This is a nanobody built against a blue (type 1) copper domain-containing protein from Methanomicrobia, a member of a family of small electron-carrying proteins. All the effects below are computed, not measured: a model's judgment of each predicted complex, not a laboratory assay, decides how a mutant fares. Residues are numbered sequentially along each chain.

Target sequence: MVAITLTAEGMAFDTKEITVPAGSPVEMTFENRDTGVPHNFALYRDSSAAEKFFAGEVITGPKTVTYTFTAPSGKGRFFFRCDVHPKMMTGAFVTT
Starting nanobody: EVQLQESGGGLVQAGGSLRLSCAASGRTSSIDYMGWFRQAPGKEREFVAEIDWDDGSTYYADSVKGRFTISRDNAKNTVYLQMNSLKPEDTAVYYCAALTGYRGITMYWGQGTQVTVSS

Predicted structure:
Amino acid sequence: MVAITLTAEGMAFDTKEITVPAGSPVEMTFENRDTGVPHNFALYRDSSAAEKFFAGEVITGPKTVTYTFTAPSGKGRFFFRCDVHPKMMTGAFVTT
Amino acid sequence: EVQLQESGGGLVQAGGSLRLSCAASGRTSSIDYMGWFRQAPGKEREFVAEIDWDDGSTYYADSVKGRFTISRDNAKNTVYLQMNSLKPEDTAVYYCAALTGYRGITMYWGQGTQVTVSS
């Protein structure tokens, strides 16, 4: 189990890159600090969002939730975003 | 400052449809997103749908996906929520919201419009 945190504030994630072992079980503490603003974390193969690995429940800030998912099994560089605000809130999910 | 005025709420039978409207006025050039939230008695306000004011892309809560459609008319500074296949669990006060500004993010809210879905 890999424990990580991710914070949304100011229409931005607090990091642009997350690195975990490929195929690892992940427990993400997701904190939305934007009062009244809906955010989530969602993980895709690439920026087209055609292949979804995980999409977290949308929460309206201020609120913290735990997301649980399995990282992609192959080594690589994957795409994460807020599904509600996909242009502004993106990053890379790297598996090793 | 942005002011929001909702309309279109009312009483409808399950399976029916309603269309909500929300007109924005004031400093509308700063609007980045508009959306809808709802609050049922004794529950927290929950997200329903949002539309990007620039490119029109949309996002929906799972509970309404496939039944509700958000749309916009930028010329009228108005957002709409078409609600089809309504269920008693959709009963709530529906609030229009506008998200403004890059820095110092501000969410403006309307006063709400009641939607009641009878079984």

How does the starting design sit on the target? In the predicted complex, all three CDRs and part of the framework touch it. From CDR1, Tyr33 packs on the target's Met11, His85 and Met88. In CDR2, Glu50 packs on Val84 and His85 and hydrogen-bonds to His85, Asp52 and Asp55 both form salt bridges with Lys87, and Tyr59 packs on Val58, Asp83 and Val84. In CDR3, Leu99 packs on Met11 and Val37, Ile105 on Gly10 and Met11, and Met107 on Val37. The framework residues Phe37 and Phe47 lie against Pro38, and Phe47 also reaches Val58. The target thus offers a greasy patch with a positive charge, Lys87, at one side.

How would you describe the impact of Y59W on binding? Negative, most likely, and strongly so; the starting design stays the best. Tyr59 of the binder packs on the target's Val58, Asp83 and Val84, whereas Trp59 has no position the model trusts. This is a single edit, so the predicted loss belongs to it. Trp is also aromatic but larger, and the extra bulk may be what the site cannot take.

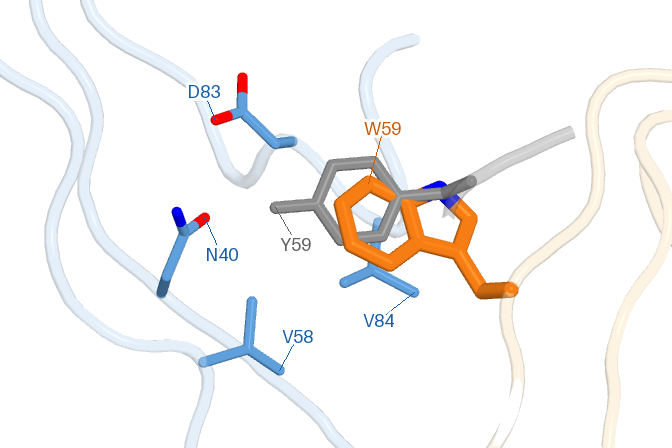
Y59W in close-up, with the old side chain in gray, the new one in orange and the target's Asn40, Val58, Asp83 and Val84 in blue. Here and below, any dashes link polar atoms that lie close in one sampled model; the text goes by what most predictions agree on, which may be fewer bonds.

With respect to the target, would you kindly let me know whether the D55Y/Y59H variant is predicted to be an improvement on the running best? No, a large step backward, so neither edit is kept. In the best design so far, Asp55 pairs with the target's Lys87 and Tyr59 packs on Val58, Asp83 and Val84. The mutant's interface is not confidently placed at either position. Tyr55 has no negative charge to offer Lys87, which may contribute, but the two edits come together and their shares cannot be separated.

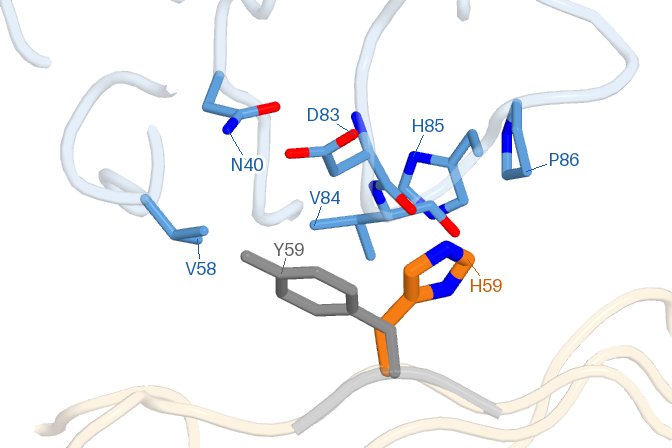
Y59H laid onto the earlier design's pose, with the target's Asn40, Val58, Asp83, Val84, His85 and Pro86.

I hope you don't mind my asking, but does G101L/I105L reduce how well the binder holds onto the target? No, the hold is predicted to become much firmer, and both edits are carried forward. Gly101 has no steady contact with the target; Leu101 packs on Met11 and Met88. Ile105 touches Gly10 and Met11; Leu105 keeps both and adds Asp34 and Val37. Elsewhere, the binder's Trp109 now packs on Gly36. The likely reason is more nonpolar surface buried against a nonpolar patch, though the pair shares the credit.

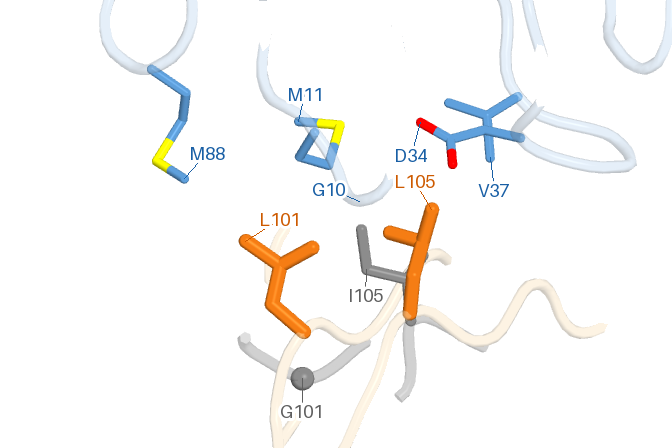
I105L and G101L in close-up, with the target's Gly10, Met11, Asp34, Val37 and Met88.

How would you describe the impact of L105S on binding? Negative, most likely, and by a wide margin; Leu105 stays. That Leu packs on the target's Gly10, Met11, Asp34 and Val37, while Ser105 cannot be placed with confidence. Ser is small and polar, so it probably cannot replace the greasy contact. Here the edit stands alone, which ties the predicted loss to this position.

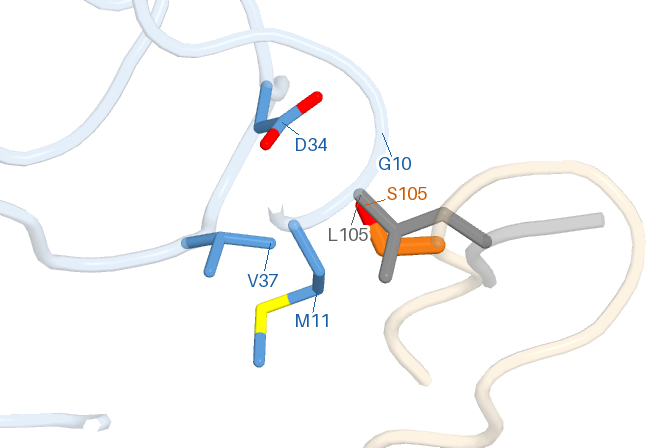
L105S laid onto the earlier design's pose, with the target's Gly10, Met11, Asp34 and Val37.

With respect to the target, is the Y33V/D52E variant predicted to be an improvement on the best design so far? No, it is a long step backward, and the mutant is set aside. Before the edits, Tyr33 packs on the target's Met11 and His85, and Asp52 holds Lys87 through a salt bridge. Afterward neither Val33 nor Glu52 has a reliable position. Val lacks the aromatic ring of Tyr, which may matter beside Met11 and His85. Glu keeps the negative charge, so charge alone does not explain the result, and the pair leaves the blame shared.

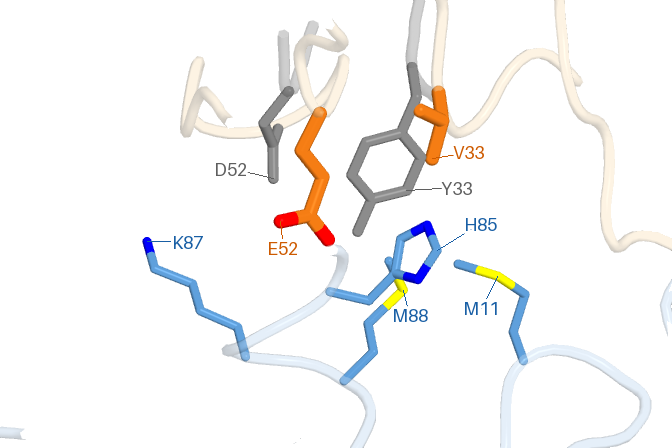
Y33V and D52E in close-up, with the target's Met11, His85, Lys87 and Met88.

Does E50F/D55E reduce how well the binder holds onto the target? Yes, the hold is predicted to be reduced, plainly though not drastically, and the best design so far is unchanged. Glu50 packs on the target's Val84 and His85 and hydrogen-bonds to His85; Phe50 packs on Pro38 and Val84 instead. Glu55 still pairs with Lys87, as Asp55 does. Met107 gains a contact with Gly36, but Tyr33 loses Met11 and Asp52 loses its salt bridge with Lys87. The new packing seems not to repay the lost polar contacts, although the two edits are not tested apart.

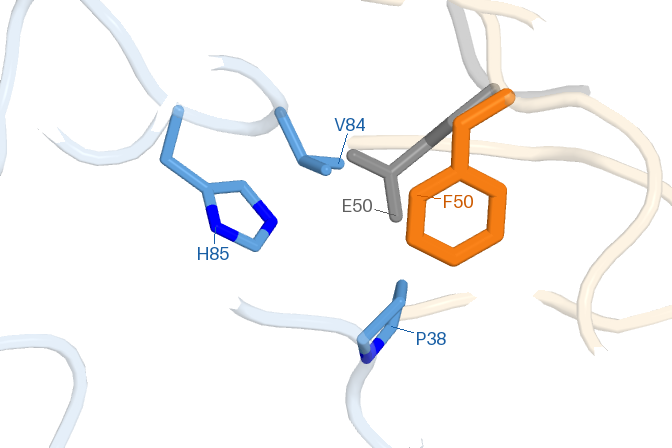
E50F in close-up, with the target's Pro38, Val84 and His85.

What impact on binding would you expect from E50S/L105H? Negative, most likely, and large; both original residues remain. Glu50 has its packing and hydrogen bond at the target's His85, and Leu105 lies on Gly10, Met11, Asp34 and Val37. Neither replacement is confidently positioned. His is more polar than Leu and may suit the greasy contact less well, but the change at Glu50 could equally be responsible.

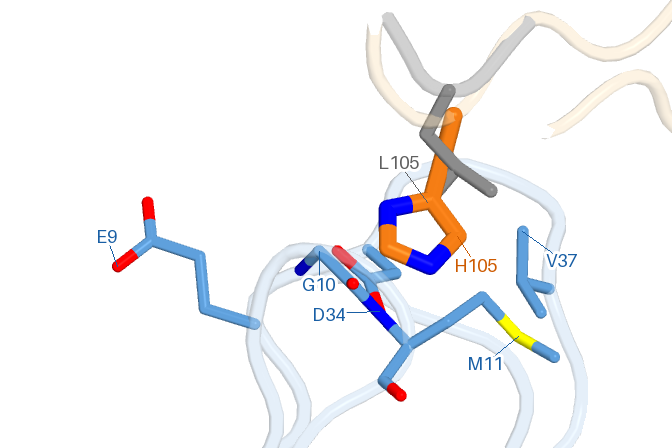
L105H laid onto the earlier design's pose, with the target's Glu9, Gly10, Met11, Asp34 and Val37.

Would you kindly let me know whether the D52Y/L99F variant is predicted to improve on the running best? No, it falls far behind, and neither edit is adopted. Asp52 forms a salt bridge with the target's Lys87, and Leu99 packs on Met11 and Val37. The model is sure of neither Tyr52 nor Phe99. Tyr52 carries no charge to pair with Lys87, a plausible part of the loss; what Phe99 contributes cannot be told from this pair.

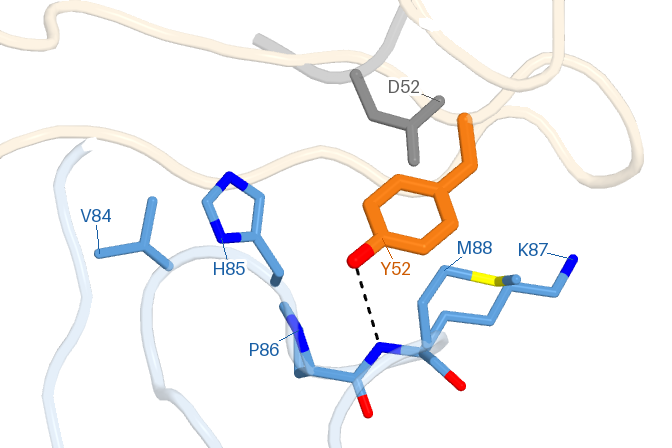
D52Y in close-up, with the target's Val84, His85, Pro86, Lys87 and Met88.

I hope you don't mind another question of the same kind: does E50M/D54A reduce the binder's hold on the target? Yes, the hold is predicted to be greatly reduced, so Glu50 and Asp54 stay. Glu50 packs on the target's Val84 and His85 and hydrogen-bonds to His85, while Asp54 makes only slight contact with Lys87. Both new side chains lack a dependable position. Met is nonpolar and cannot replace the hydrogen bond of Glu, which may be the larger part of the damage, but D54A is present too.

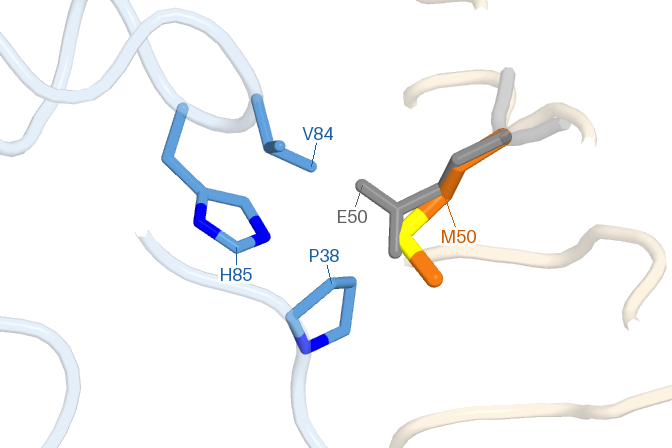
E50M in close-up, with the target's Pro38, Val84 and His85.

How would you describe the impact of D52E/L105F on binding? Negative, most likely, and severe; the mutant is dropped. Asp52 pairs with the target's Lys87, and Leu105 covers Gly10, Met11, Asp34 and Val37. No trusted arrangement comes back for Glu52 or Phe105. Phe is as greasy as Leu but bulkier, so its size may be a poor match here. The accompanying change at position 52 keeps that uncertain.

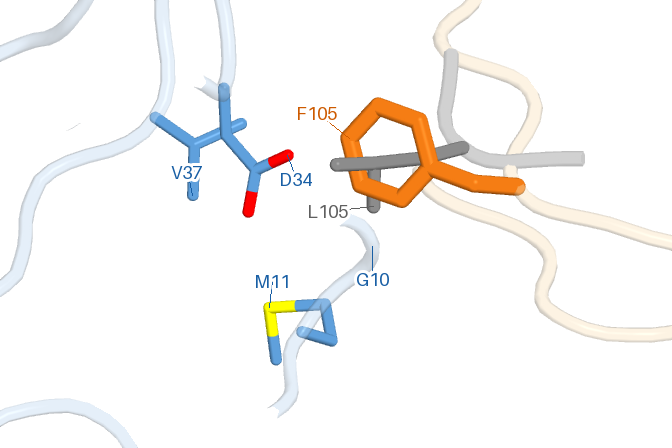
L105F in close-up, with the target's Gly10, Met11, Asp34 and Val37.

With respect to the target, is W53V/L105I predicted to be an improvement on the running best? No, the two are roughly equal, and the best design so far keeps its place. Trp53 has no steady contact with the target, and neither does Val53. Ile105 still packs on Gly10, Met11 and Asp34, giving up only Val37. Ile and Leu are similar in size and greasiness, which fits the small predicted effect, though opposing effects from the two edits could also cancel.

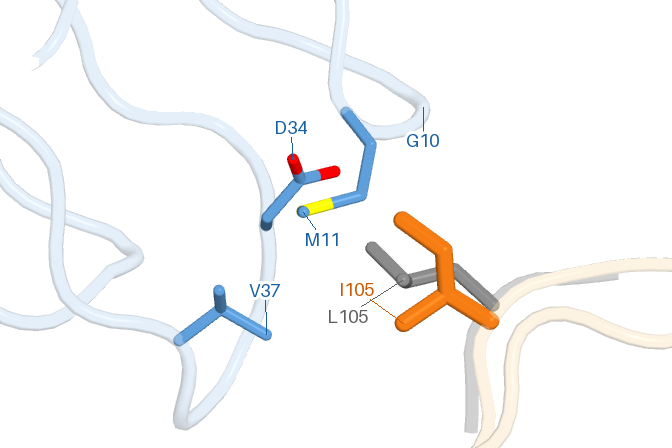
L105I in close-up, with the target's Gly10, Met11, Asp34 and Val37.

Does L101F/L105I reduce how well the binder holds onto the target? Yes, the hold is predicted to weaken plainly, and the two Leu residues are retained. Phe101 keeps the packing of Leu101 on the target's Met11 and Met88. Ile105 keeps Gly10 and Met11 but loses Asp34 and Val37. Tyr33 and Leu99 also lose their contact with Met11. Perhaps the bulkier Phe101 disturbs its neighbors around Met11, but the pair does not prove it.

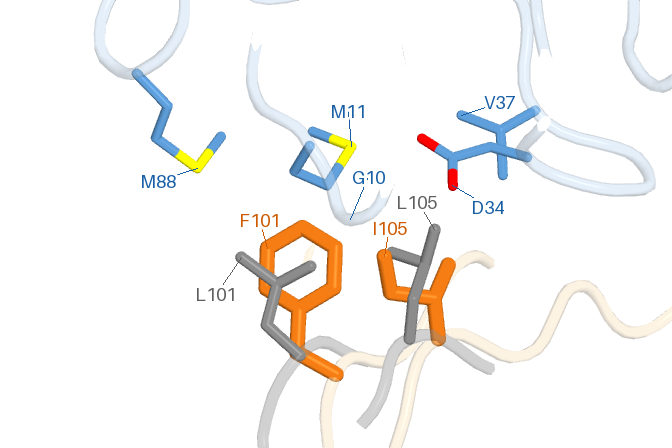
L105I and L101F in close-up, with the target's Gly10, Met11, Asp34, Val37 and Met88.

And D55Y/L105H: how would you describe its impact on binding? Negative, most likely, and large, so nothing changes in the best design so far. Asp55 forms a salt bridge with the target's Lys87, and Leu105 packs on Gly10, Met11, Asp34 and Val37. Neither Tyr55 nor His105 is placed convincingly. One edit removes a negative charge and the other swaps a greasy side chain for a more polar one; either or both may account for the predicted loss.

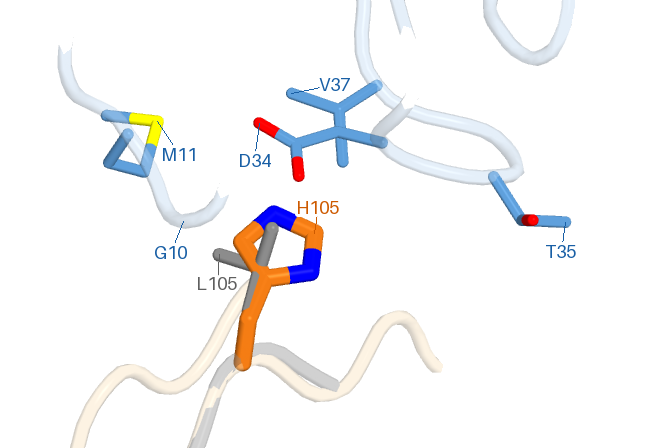
L105H laid onto the earlier design's pose, with the target's Gly10, Met11, Asp34, Thr35 and Val37.

Is the Y33F/D52P variant predicted to be an improvement on the running best? No, a plain step backward, and it is not carried on. Phe33 still packs on the target's Met11 and His85 and also touches Met88. Pro52, however, has no steady contact, where Asp52 has its salt bridge with Lys87. Met107 picks up Gly36. Since Pro has no charge, losing the pairing with Lys87 is the likeliest reason, though Tyr33's hydroxyl is gone as well.

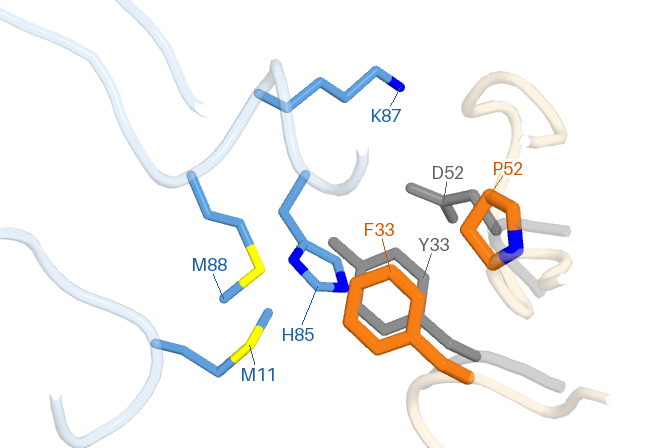
Y33F and D52P in close-up, with the target's Met11, His85, Lys87 and Met88.

If I may ask, does L101E/L105Y reduce how well the binder holds onto the target? Yes, the hold is predicted to be much reduced, and both Leu residues stay. Leu101 packs on the target's Met11 and Met88, and Leu105 on Gly10, Met11, Asp34 and Val37. The replacements have no confident place. Glu101 would put a charge beside two nonpolar Met side chains, a probable mismatch, but Tyr105 changes the neighboring contact at the same time.

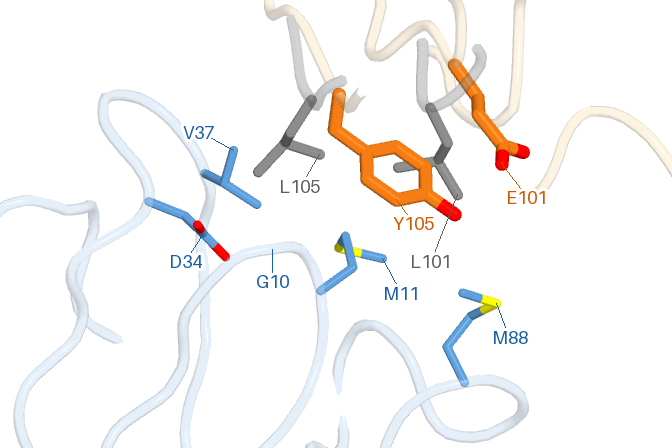
L105Y and L101E laid onto the earlier design's pose, with the target's Gly10, Met11, Asp34, Val37 and Met88.

How would you describe the impact of Y33F/E50S on binding? Negative, most likely, and heavy; the edits are discarded. Tyr33 packs on the target's Met11 and His85, and Glu50 packs on Val84 and His85 with a hydrogen bond to His85. In the mutant, neither position is modelled with confidence. Ser50 is shorter and uncharged, so it may fail to replace Glu at His85, but Y33F cannot be cleared of a part.

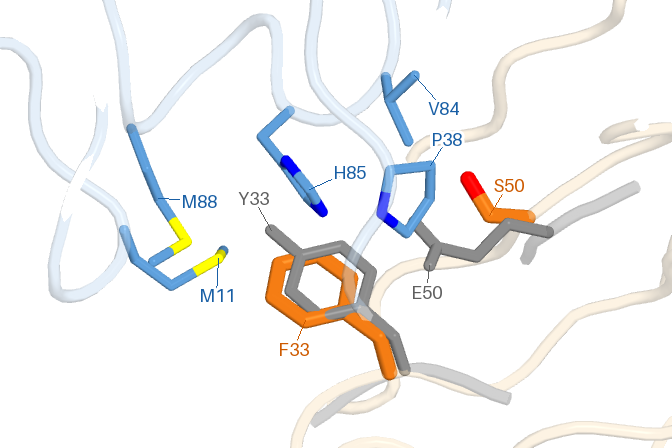
Y33F and E50S in close-up, with the target's Met11, Pro38, Val84, His85 and Met88.

Would you kindly let me know whether the M107S variant is predicted to be an improvement on the running best? Yes, a plain improvement, and Ser107 is carried forward. Met107 packs on the target's Val37, while Ser107 only grazes Thr35. The gain therefore comes with less contact, and the contacts do not explain it. As a lone edit, it does show that the predictions do not need a greasy side chain here.

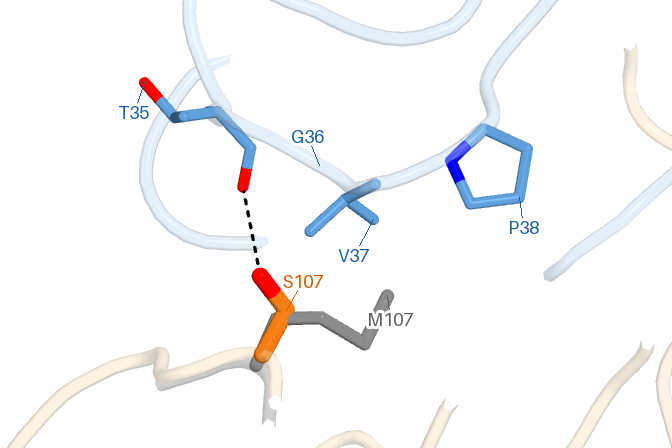
M107S in close-up, with the target's Thr35, Gly36, Val37 and Pro38.

Does Y59F/S107K reduce how well the binder holds onto the target? No, the hold is predicted to become plainly firmer, and both edits join the best design so far. Phe59 keeps the packing of Tyr59 on the target's Val58, Asp83 and Val84. Lys107 packs on Gly36, and its side chain hydrogen-bonds to that residue's backbone, where Ser107 has only a faint touch on Thr35. Some contacts go: Glu44's salt bridge with Lys63, Phe47's packing on Val58 and Glu50's on Val84. The new hydrogen bond may outweigh them, but the pair does not isolate it.

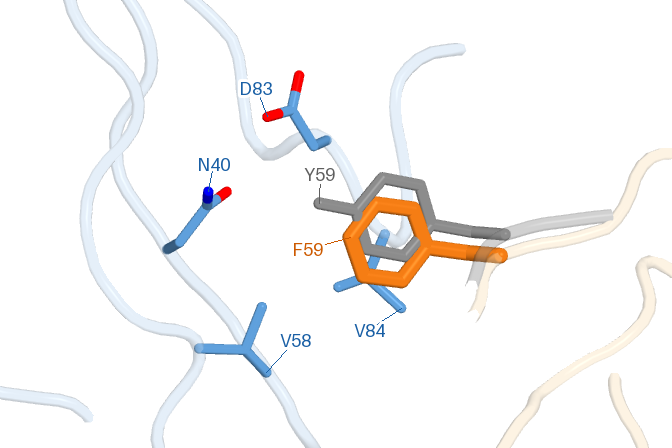
Y59F in close-up, with the target's Asn40, Val58, Asp83 and Val84.

How would you describe the impact of D54S/L101N on binding? Negative, most likely, to a plain degree; Asp54 and Leu101 stay. Ser54 makes the same marginal contact with the target's Lys87 as Asp54 does. Asn101 has no steady contact, where Leu101 packs on Met11 and Met88, and Leu99 also loses Met11. Glu44 regains its salt bridge with Lys63, evidently without making up the difference. Polar Asn is probably a poor substitute for Leu against the two Met residues, though D54S is not ruled out.

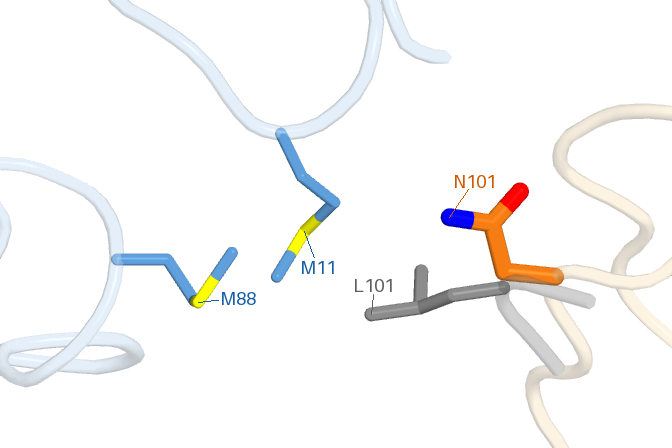
L101N in close-up, with the target's Met11 and Met88.

Which design, then, is the best of all? It is the one carrying Y59F/G101L/I105L/M107K relative to the start, predicted to be far better than the starting design, with a confidently modelled interface.

Best design: EVQLQESGGGLVQAGGSLRLSCAASGRTSSIDYMGWFRQAPGKEREFVAEIDWDDGSTFYADSVKGRFTISRDNAKNTVYLQMNSLKPEDTAVYYCAALTLYRGLTKYWGQGTQVTVSS

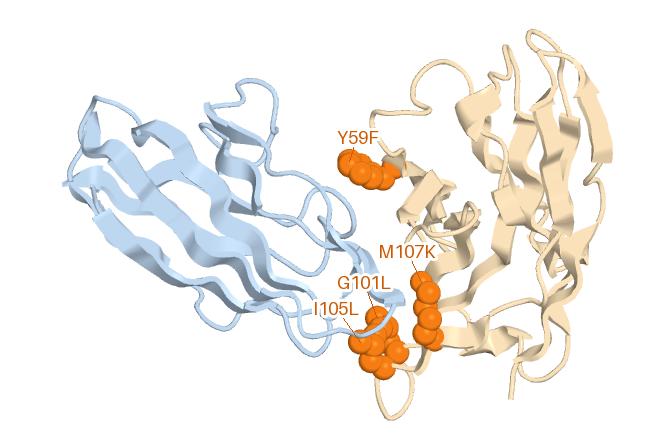
The whole complex, with the target in pale blue, the binder in pale orange and the side chains that differ from the start as orange spheres.

What does this target want from a binder? The predictions favor a greasy CDR3 surface against Met11, Val37 and Met88. Position 105 wants a mid-sized nonpolar side chain: Leu serves well, and Ile may come close. Ser there is predicted to be very harmful on its own, and His, Phe and Tyr fare badly in pairs. Leu also looks best at 101, where Phe, Glu and Asn all appear in weaker mutants, again in pairs. Leu99 is best left alone, on thinner evidence.

Around Lys87, the predictions favor keeping Asp at 52 and 55. Every mutant that changes either one is weaker, even when Glu preserves the charge, though none tests them singly. Glu50, with its hydrogen bond to His85, also seems worth keeping: Phe, Ser and Met all come with losses, always alongside another edit. An aromatic residue at 33 seems sensible, with Tyr the safer choice.

Position 59, facing Val58, Asp83 and Val84, accepts Tyr or Phe, but Trp is predicted to be costly and His looks risky. Position 107 does not need Met: Ser is predicted to be better, and Lys, which can reach the backbone of Gly36, appears in the best design. In short, the predictions favor medium-sized greasy side chains in the middle and acidic ones facing Lys87 and His85, and they warn against polar or oversized replacements in the greasy contacts.